# Recognition of an Azospirillum nucleotidyltransferase domain by an antibody Fv

The target is a nucleotidyltransferase domain-containing protein from Azospirillum sp.: MPDTLTKKVPDPLALDVVRELKARLQRRFGDRLVAVYLFGSRARGDHRPDSDTDVAVFLEEEENDPVEERYDVIDDSYDLLLERGLYIQPWTLPEGARQDPRRYRCGPLVASILRDGIQV

The starting Fv, numbered sequentially along each chain, is: VH: EVKLVESGGGLVKPGGSLKLSCAASGFTFRNHQMSWVRQTPEKRLEWVVSIYPRGEALYLDSVKGRFTVSRDNARNILYLQMTSLRSEDTAMYFCARIKVTPGTLNYRLDVWGAGTSVTVSS VL: DVLMTQTPLSLPVSLGDQASISCRSSQTLLKSNGTTQLDWFLQKPGQSPKLLIYKVSERASGVPDRFSGSGSGTDFTLKISRVEAEDLGVYYCFQMINRQGTFGGGTKLEIK

Predicted starting complex, target first:
Amino acid sequence: MPDTLTKKVPDPLALDVVRELKARLQRRFGDRLVAVYLFGSRARGDHRPDSDTDVAVFLEEEENDPVEERYDVIDDSYDLLLERGLYIQPWTLPEGARQDPRRYRCGPLVASILRDGIQV
Amino acid sequence: EVKLVESGGGLVKPGGSLKLSCAASGFTFRNHQMSWVRQTPEKRLEWVVSIYPRGEALYLDSVKGRFTVSRDNARNILYLQMTSLRSEDTAMYFCARIKVTPGTLNYRLDVWGAGTSVTVSS
Amino acid sequence: DVLMTQTPLSLPVSLGDQASISCRSSQTLLKSNGTTQLDWFLQKPGQSPKLLIYKVSERASGVPDRFSGSGSGTDFTLKISRVEAEDLGVYYCFQMINRQGTFGGGTKLEIK
Repeated sequence: MPDTLTKKVPDPLALDVVRELKARLQRRFGDRLVAVYLFGSRARGDHRPDSDTDVAVFLEEEENDPVEERYDVIDDSYDLLLERGLYIQPWTLPEGARQDPRRYRCGPLVASILRDGIQV
Repeated sequence: EVKLVESGGGLVKPGGSLKLSCAASGFTFRNHQMSWVRQTPEKRLEWVVSIYPRGEALYLDSVKGRFTVSRDNARNILYLQMTSLRSEDTAMYFCARIKVTPGTLNYRLDVWGAGTSVTVSS
Repeated sequence: DVLMTQTPLSLPVSLGDQASISCRSSQTLLKSNGTTQLDWFLQKPGQSPKLLIYKVSERASGVPDRFSGSGSGTDFTLKISRVEAEDLGVYYCFQMINRQGTFGGGTKLEIK
């Protein structure tokens, strides 16, 4: 039989934690939060117990302090690590990179997320 | 018992380099933010850098571009790579653990090592 | 930069006295989540600093109740109700409101 019969599924705990992260980020950023994706090994189902939970967070671009916003996302993710025990690696990404990855240095990562990630 | 043990301090000339280490034990190192704090000969305390579990770091402005914090979560070691050292970098360098109250994101430097001495002198 | 100003620089006391140390910040230390991030440390001679008080008024583990912290906005006070010999050393206030920390200049508590 082909290996497709052993196909892995996304980590259900990771999906639950990422949905909660999305809810917290929605309260923080409102309409500026455009999309949240689970990606990486926990989306593929080939993770180890100590694997990161890779999360992409797409925000509308503004003339705000983007470093401060990145750390706001990191802090919300860190709070969930403390509460749920799941090690989150957040990636705060500009929404423009979803629309046109070729314009951004993060474009290859974003293309991979759009291809293989799970929008929550 | 939570323990932080710094090493790698010494005497170095201006413009030189030095790498500090902090060996951590007694807690889940990979879940904690960590910090380097220094104390000058005048007894002033200066926060130098903090690092998140995944390696994101924030630096004191005067050390940006010269100091690089890193961590080895498998070995429970925090590092500080110092380059382009200046006389004003002379200090006792402390490793500290950051504890966070869940839900408030209030950070505190709850455990400190004994420090390692760095002297930058001609 | 958030500047932290401590007064006095030196505080001579007799054992058993009440001691009061002031810390003033150049900006409010109230975070957007409604909490205030102001900590106090004691460094005894020959030792590293130890956390005494966090979040203005919360005593760290093992800290006696003769230590109390108070204040809001930009003005904060550490009080010691009855100074004991083990309380001597240098006290520092500390903030990390914008993820970058600054310490006050220190207050040396010493015997008259």

All structures and binding outcomes described here are computed predictions, not measurements.

## 1. Heavy E56→F and heavy P102→D

The mutant carrying heavy E56→F and P102→D is predicted to bind the target far less avidly than the parent sequence. In the parent, heavy E56 in CDR-H2 lies against target Y71 and I74, while heavy P102 in CDR-H3 only grazes target D79.

The mutant cannot be placed reliably on the target, so its contacts are unknown. An aspartate near target D79 could be repelled, losing proline could loosen the loop, or phenylalanine could be too bulky at heavy 56. The effects cannot be separated, and neither mutation is kept.

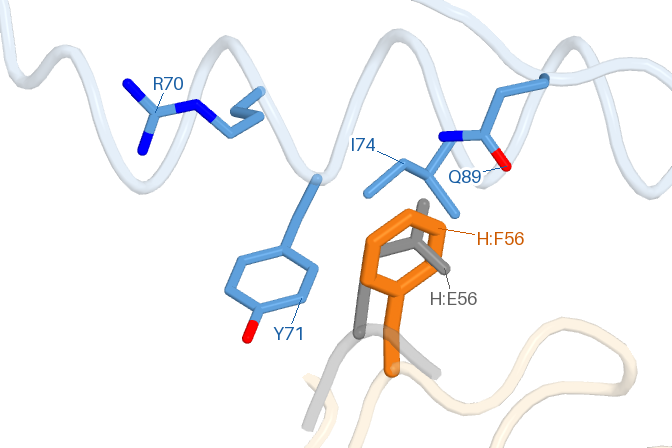
Heavy E56→F beside target R70, Y71, I74 and Q89, with the old side chain in gray, the new one in orange and target residues in blue. Throughout, dashed lines are the polar contacts of just the one model drawn; the discussion ignores those that don't recur across predictions.

## 2. Heavy Q33→L

Should heavy Q33→L be adopted, the target is expected to be held more tightly. The glutamine, in CDR-H1, rests against target Y78 and also hydrogen-bonds to it through the main chain. Leucine keeps the packing without the hydrogen bond.

A nonpolar side chain probably suits the aromatic ring better than an amide, which is costly to remove from water. This mutant becomes the parent sequence.

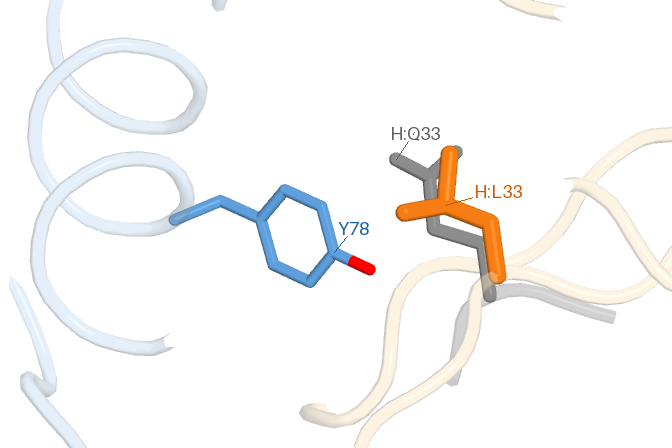
Heavy Q33→L beside target Y78.

## 3. Heavy L33→M

Heavy L33→M has essentially no effect on predicted binding. Methionine lies against target Y78 as leucine does, and the main-chain hydrogen bond returns. Heavy Y52 also gains contact with target Y78, and heavy P102 with target E83.

These additions bring no clear advantage. Both residues are nonpolar and similar in size, which may matter more here than the hydrogen bond. Leucine stays.

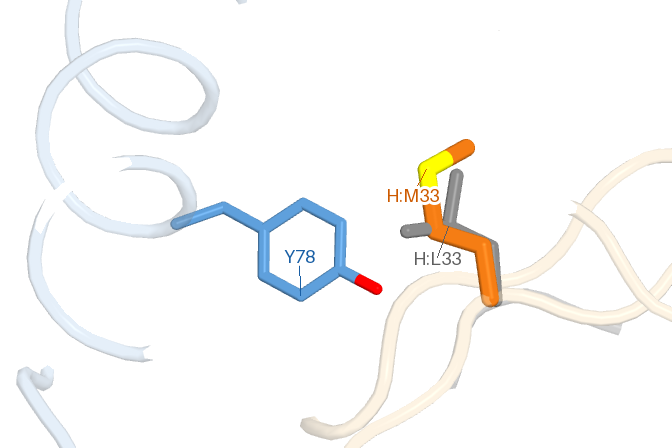
Heavy L33→M beside target Y78.

## 4. Heavy N31→I

The heavy N31→I mutant is predicted to bind about as well as the parent sequence. In CDR-H1, the asparagine hydrogen-bonds to target Y87, and its main chain bonds to target Y78. Isoleucine preserves the main-chain bond but exchanges the Y87 bond for contact with target L81. Neighboring heavy R30 also loses its main-chain bond to target Y87.

The new hydrophobic contact may roughly compensate for the lost polar ones. The mutation is not carried forward.

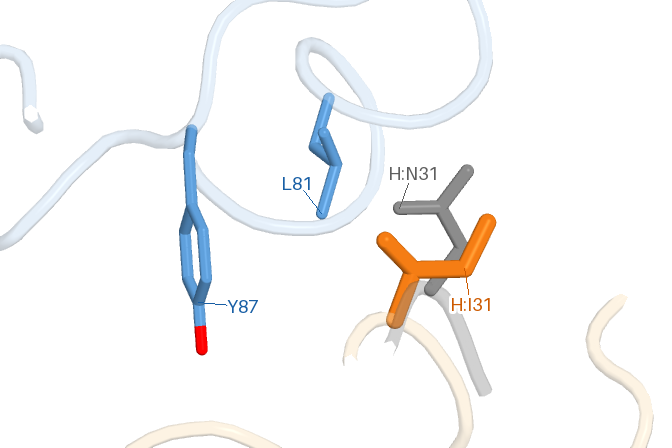
Heavy N31→I beside target L81 and Y87.

## 5. Heavy Y107→G

With heavy Y107→G, the target is expected to be held more weakly. This CDR-H3 tyrosine hydrogen-bonds to target D75, whereas glycine makes no lasting contact. Elsewhere, heavy L33 gains a main-chain bond to target Y78, and heavy P102 settles against target D79 and E83.

Those gains evidently fall short. The likely cost is the removal of a partner for the D75 carboxylate, perhaps compounded by a more flexible loop. The parent keeps its tyrosine.

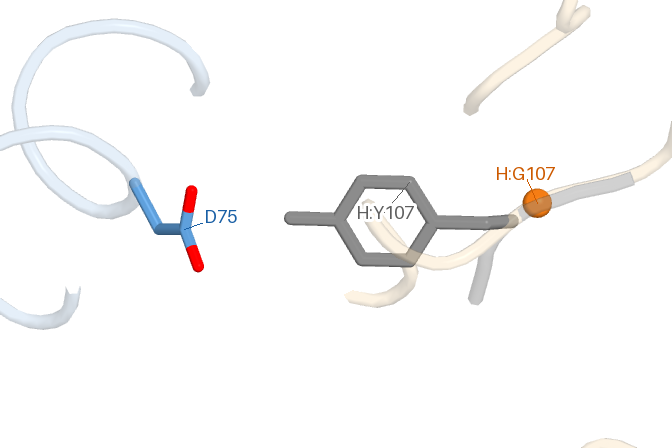
Heavy Y107→G beside target D75.

## 6. Light R99→H

Light R99→H weakens predicted binding. The arginine, in CDR-L3, lies along target Y71 and forms salt bridges with target D72 and D75. Histidine still meets Y71 but offers only a hydrogen bond to D75. Heavy R54 also loses its hydrogen bond to target Q89.

Histidine is shorter and mostly uncharged at neutral pH, so it is probably a poor substitute for a guanidinium group spanning neighboring carboxylates. Arginine is retained.

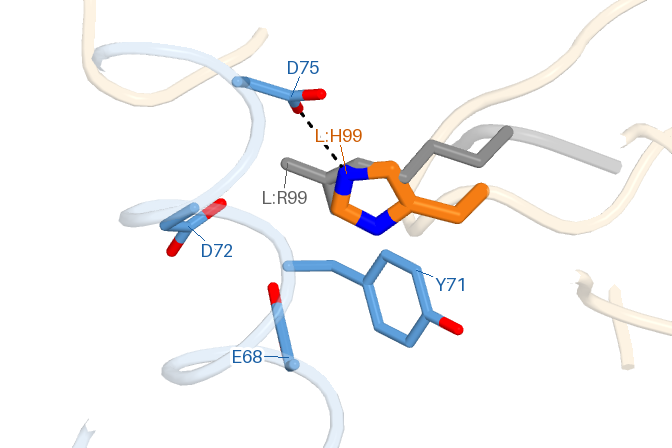
Light R99→H among target E68, Y71, D72 and D75.

## 7. Light R99→V

The light R99→V mutant is predicted to bind far less avidly than the parent sequence. Valine has no persistent contact with the target, giving up both the salt bridges to target D72 and D75 and the packing against target Y71. Heavy P53 gains contact with target L81.

The order of arginine, then histidine, then valine suggests that this acidic patch favors reach and positive charge, with a hydrogen-bond donor as a partial replacement. The parent is unchanged.

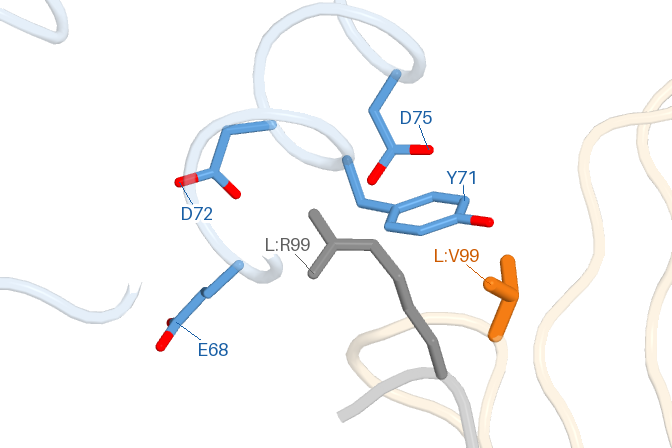
Light R99→V near target E68, Y71, D72 and D75.

## 8. Heavy R54→G and heavy T101→D

Should heavy R54→G and T101→D be adopted together, the target is predicted to be held more tightly. Heavy R54, in CDR-H2, forms a salt bridge with target D52 and a hydrogen bond with target Q89. Glycine loses both and bonds to target Y87 through its main chain. Heavy E56 now bonds to target Q89, while heavy R30 releases target Y87. In CDR-H3, heavy T101 has no stable contact, and the aspartate merely brushes target L82.

Glycine may let CDR-H2 settle more comfortably, and an exposed salt bridge often contributes little because water competes for both charges. The gain nevertheless belongs to the pair, and both mutations enter the parent sequence.

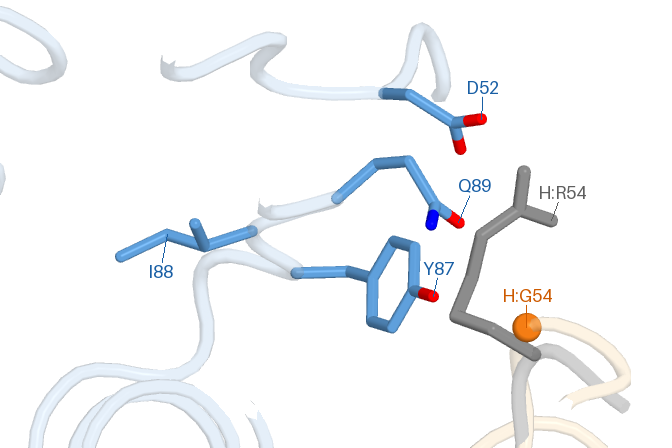
Heavy R54→G beside target D52, Y87, I88 and Q89.

## 9. Heavy H32→K and heavy L105→Y

Combining heavy H32→K with L105→Y greatly weakens predicted binding. At heavy 32, in CDR-H1, histidine and lysine alike make only glancing contact with target Y78. At heavy 105, in CDR-H3, tyrosine keeps leucine's contacts with target D75 and D79 and adds a hydrogen bond to target D76. However, heavy V100 and P102 both lose contact with target L82.

The larger ring may displace CDR-H3, or lysine may disturb CDR-H1. Neither is tested alone, and both are discarded.

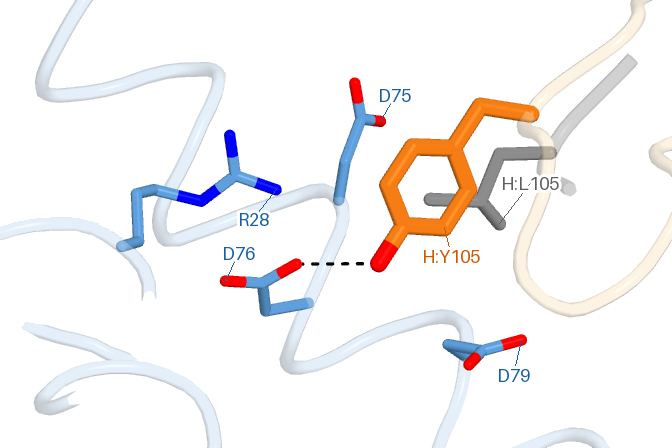
Heavy L105→Y beside target R28, D75, D76 and D79.

## 10. Heavy H32→Y

The heavy H32→Y mutant is expected to bind about as avidly as the parent sequence. Tyrosine, like histidine, scarcely reaches target Y78, so exchanging one ring for another appears to matter little. This does not show whether lysine is tolerated at the same position. Histidine stays.

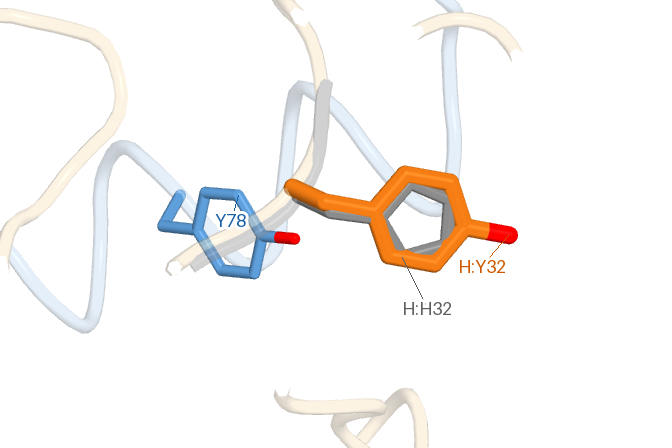
Heavy H32→Y near target Y78.

## 11. Heavy P53→V

If heavy P53→V is adopted, the target is expected to be held about equally tightly. Both residues fit against target Y78 and Y87, suggesting that a compact nonpolar side chain suffices at this CDR-H2 position.

Heavy Y52 loses its packing and hydrogen bond with target D75, and heavy V100 loses contact with target L82. The contacts do not explain why these losses cost so little. Proline is retained.

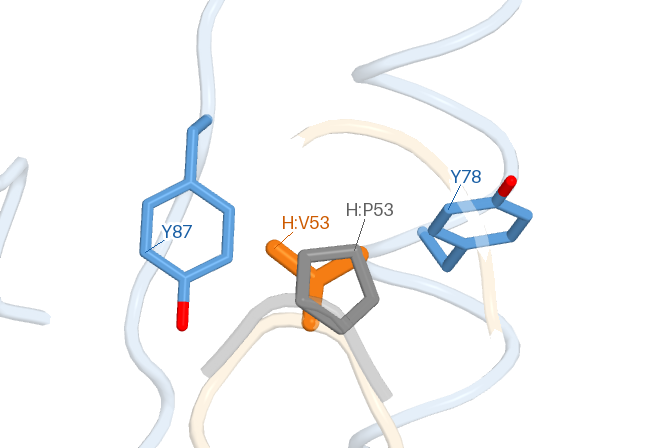
Heavy P53→V beside target Y78 and Y87.

## 12. Heavy L33→F

Heavy L33→F sharply weakens predicted binding. Phenylalanine lies against target Y78 just as leucine does, so the contacts alone do not account for the result.

Since leucine fares better than the original glutamine, and methionine about as well as leucine, the site seems to favor nonpolar character, but within limits of shape. A broad, rigid ring may be too much for the available space. Leucine remains in the parent.

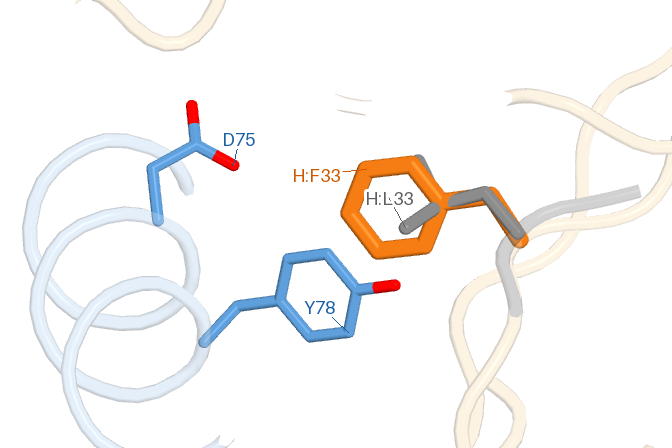
Heavy L33→F beside target D75 and Y78.

## 13. Heavy Y107→R

The heavy Y107→R mutant is predicted to bind more avidly than the parent sequence. Tyrosine's hydrogen bond to target D75 becomes a salt bridge.

Glycine offers this carboxylate nothing, tyrosine a neutral donor and arginine a charged one, and the predictions improve in that order. Charge complementarity is therefore a plausible explanation. This mutant becomes the parent sequence.

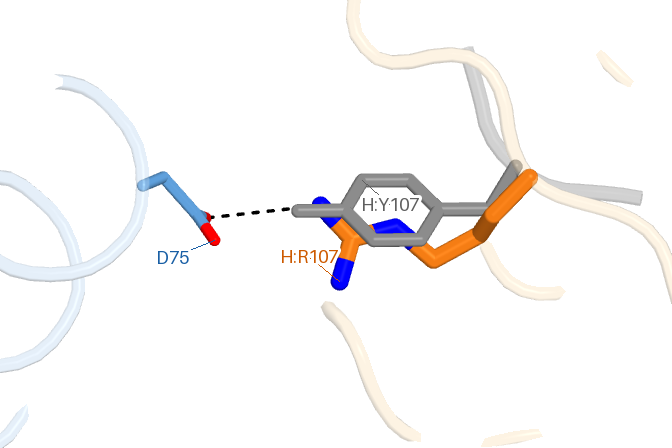
Heavy Y107→R beside target D75.

## 14. Heavy D101→S

Heavy D101→S leaves predicted binding about the same. Serine and aspartate each make only marginal contact with target L82, and the negative charge appears dispensable. This hints that heavy R54→G contributes more to the earlier paired gain, although threonine is never retested alongside that glycine. Aspartate stays.

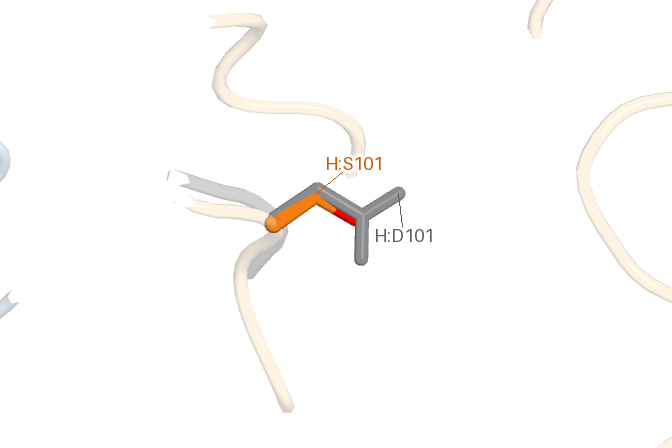
Heavy D101→S, with no target residue close enough to be drawn.

## What the target asks of a binder

The best design carries heavy Q33→L, R54→G, T101→D and Y107→R. It is predicted to bind far better than the starting Fv, with a confidently modelled interface.

Its sequence is: VH: EVKLVESGGGLVKPGGSLKLSCAASGFTFRNHLMSWVRQTPEKRLEWVVSIYPGGEALYLDSVKGRFTVSRDNARNILYLQMTSLRSEDTAMYFCARIKVDPGTLNRRLDVWGAGTSVTVSS VL: DVLMTQTPLSLPVSLGDQASISCRSSQTLLKSNGTTQLDWFLQKPGQSPKLLIYKVSERASGVPDRFSGSGSGTDFTLKISRVEAEDLGVYYCFQMINRQGTFGGGTKLEIK

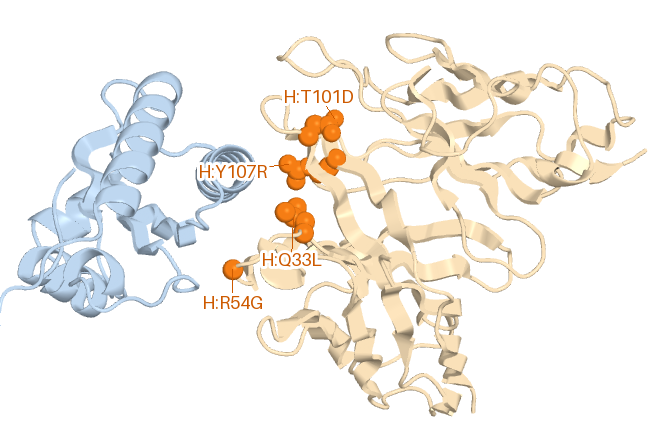
The final complex, with the target in pale blue, the Fv in pale orange and side chains that differ from the start as orange spheres.

The interface centers on the target's helical stretch from E68 to L82. Against its acidic residues, the predictions favor long, positively charged side chains. Light R99 forms salt bridges with target E68, D72 and D75 in the final model, and heavy R107 also pairs with D75. Shorter, uncharged replacements at these positions are disfavored.

Around target Y78, the predictions favor nonpolar side chains of moderate size: leucine or methionine at heavy 33, and proline or valine at heavy 53. Heavy Y52, E56 and L58 cover target Y71, heavy V100 and P102 meet target L82, and heavy L105 lies over target D75 and D79, although these contacts are not tested singly. Glycine suits heavy 54 beside target Y87, at least in its tested pairing, while heavy 31, 32 and 101 tolerate some variation.

The predictions argue against phenylalanine at heavy 33, and against the heavy-chain pairs E56→F with P102→D and H32→K with L105→Y. Overall, they favor matching charge to the acidic patch and shape to the aromatic one over simply adding contacts.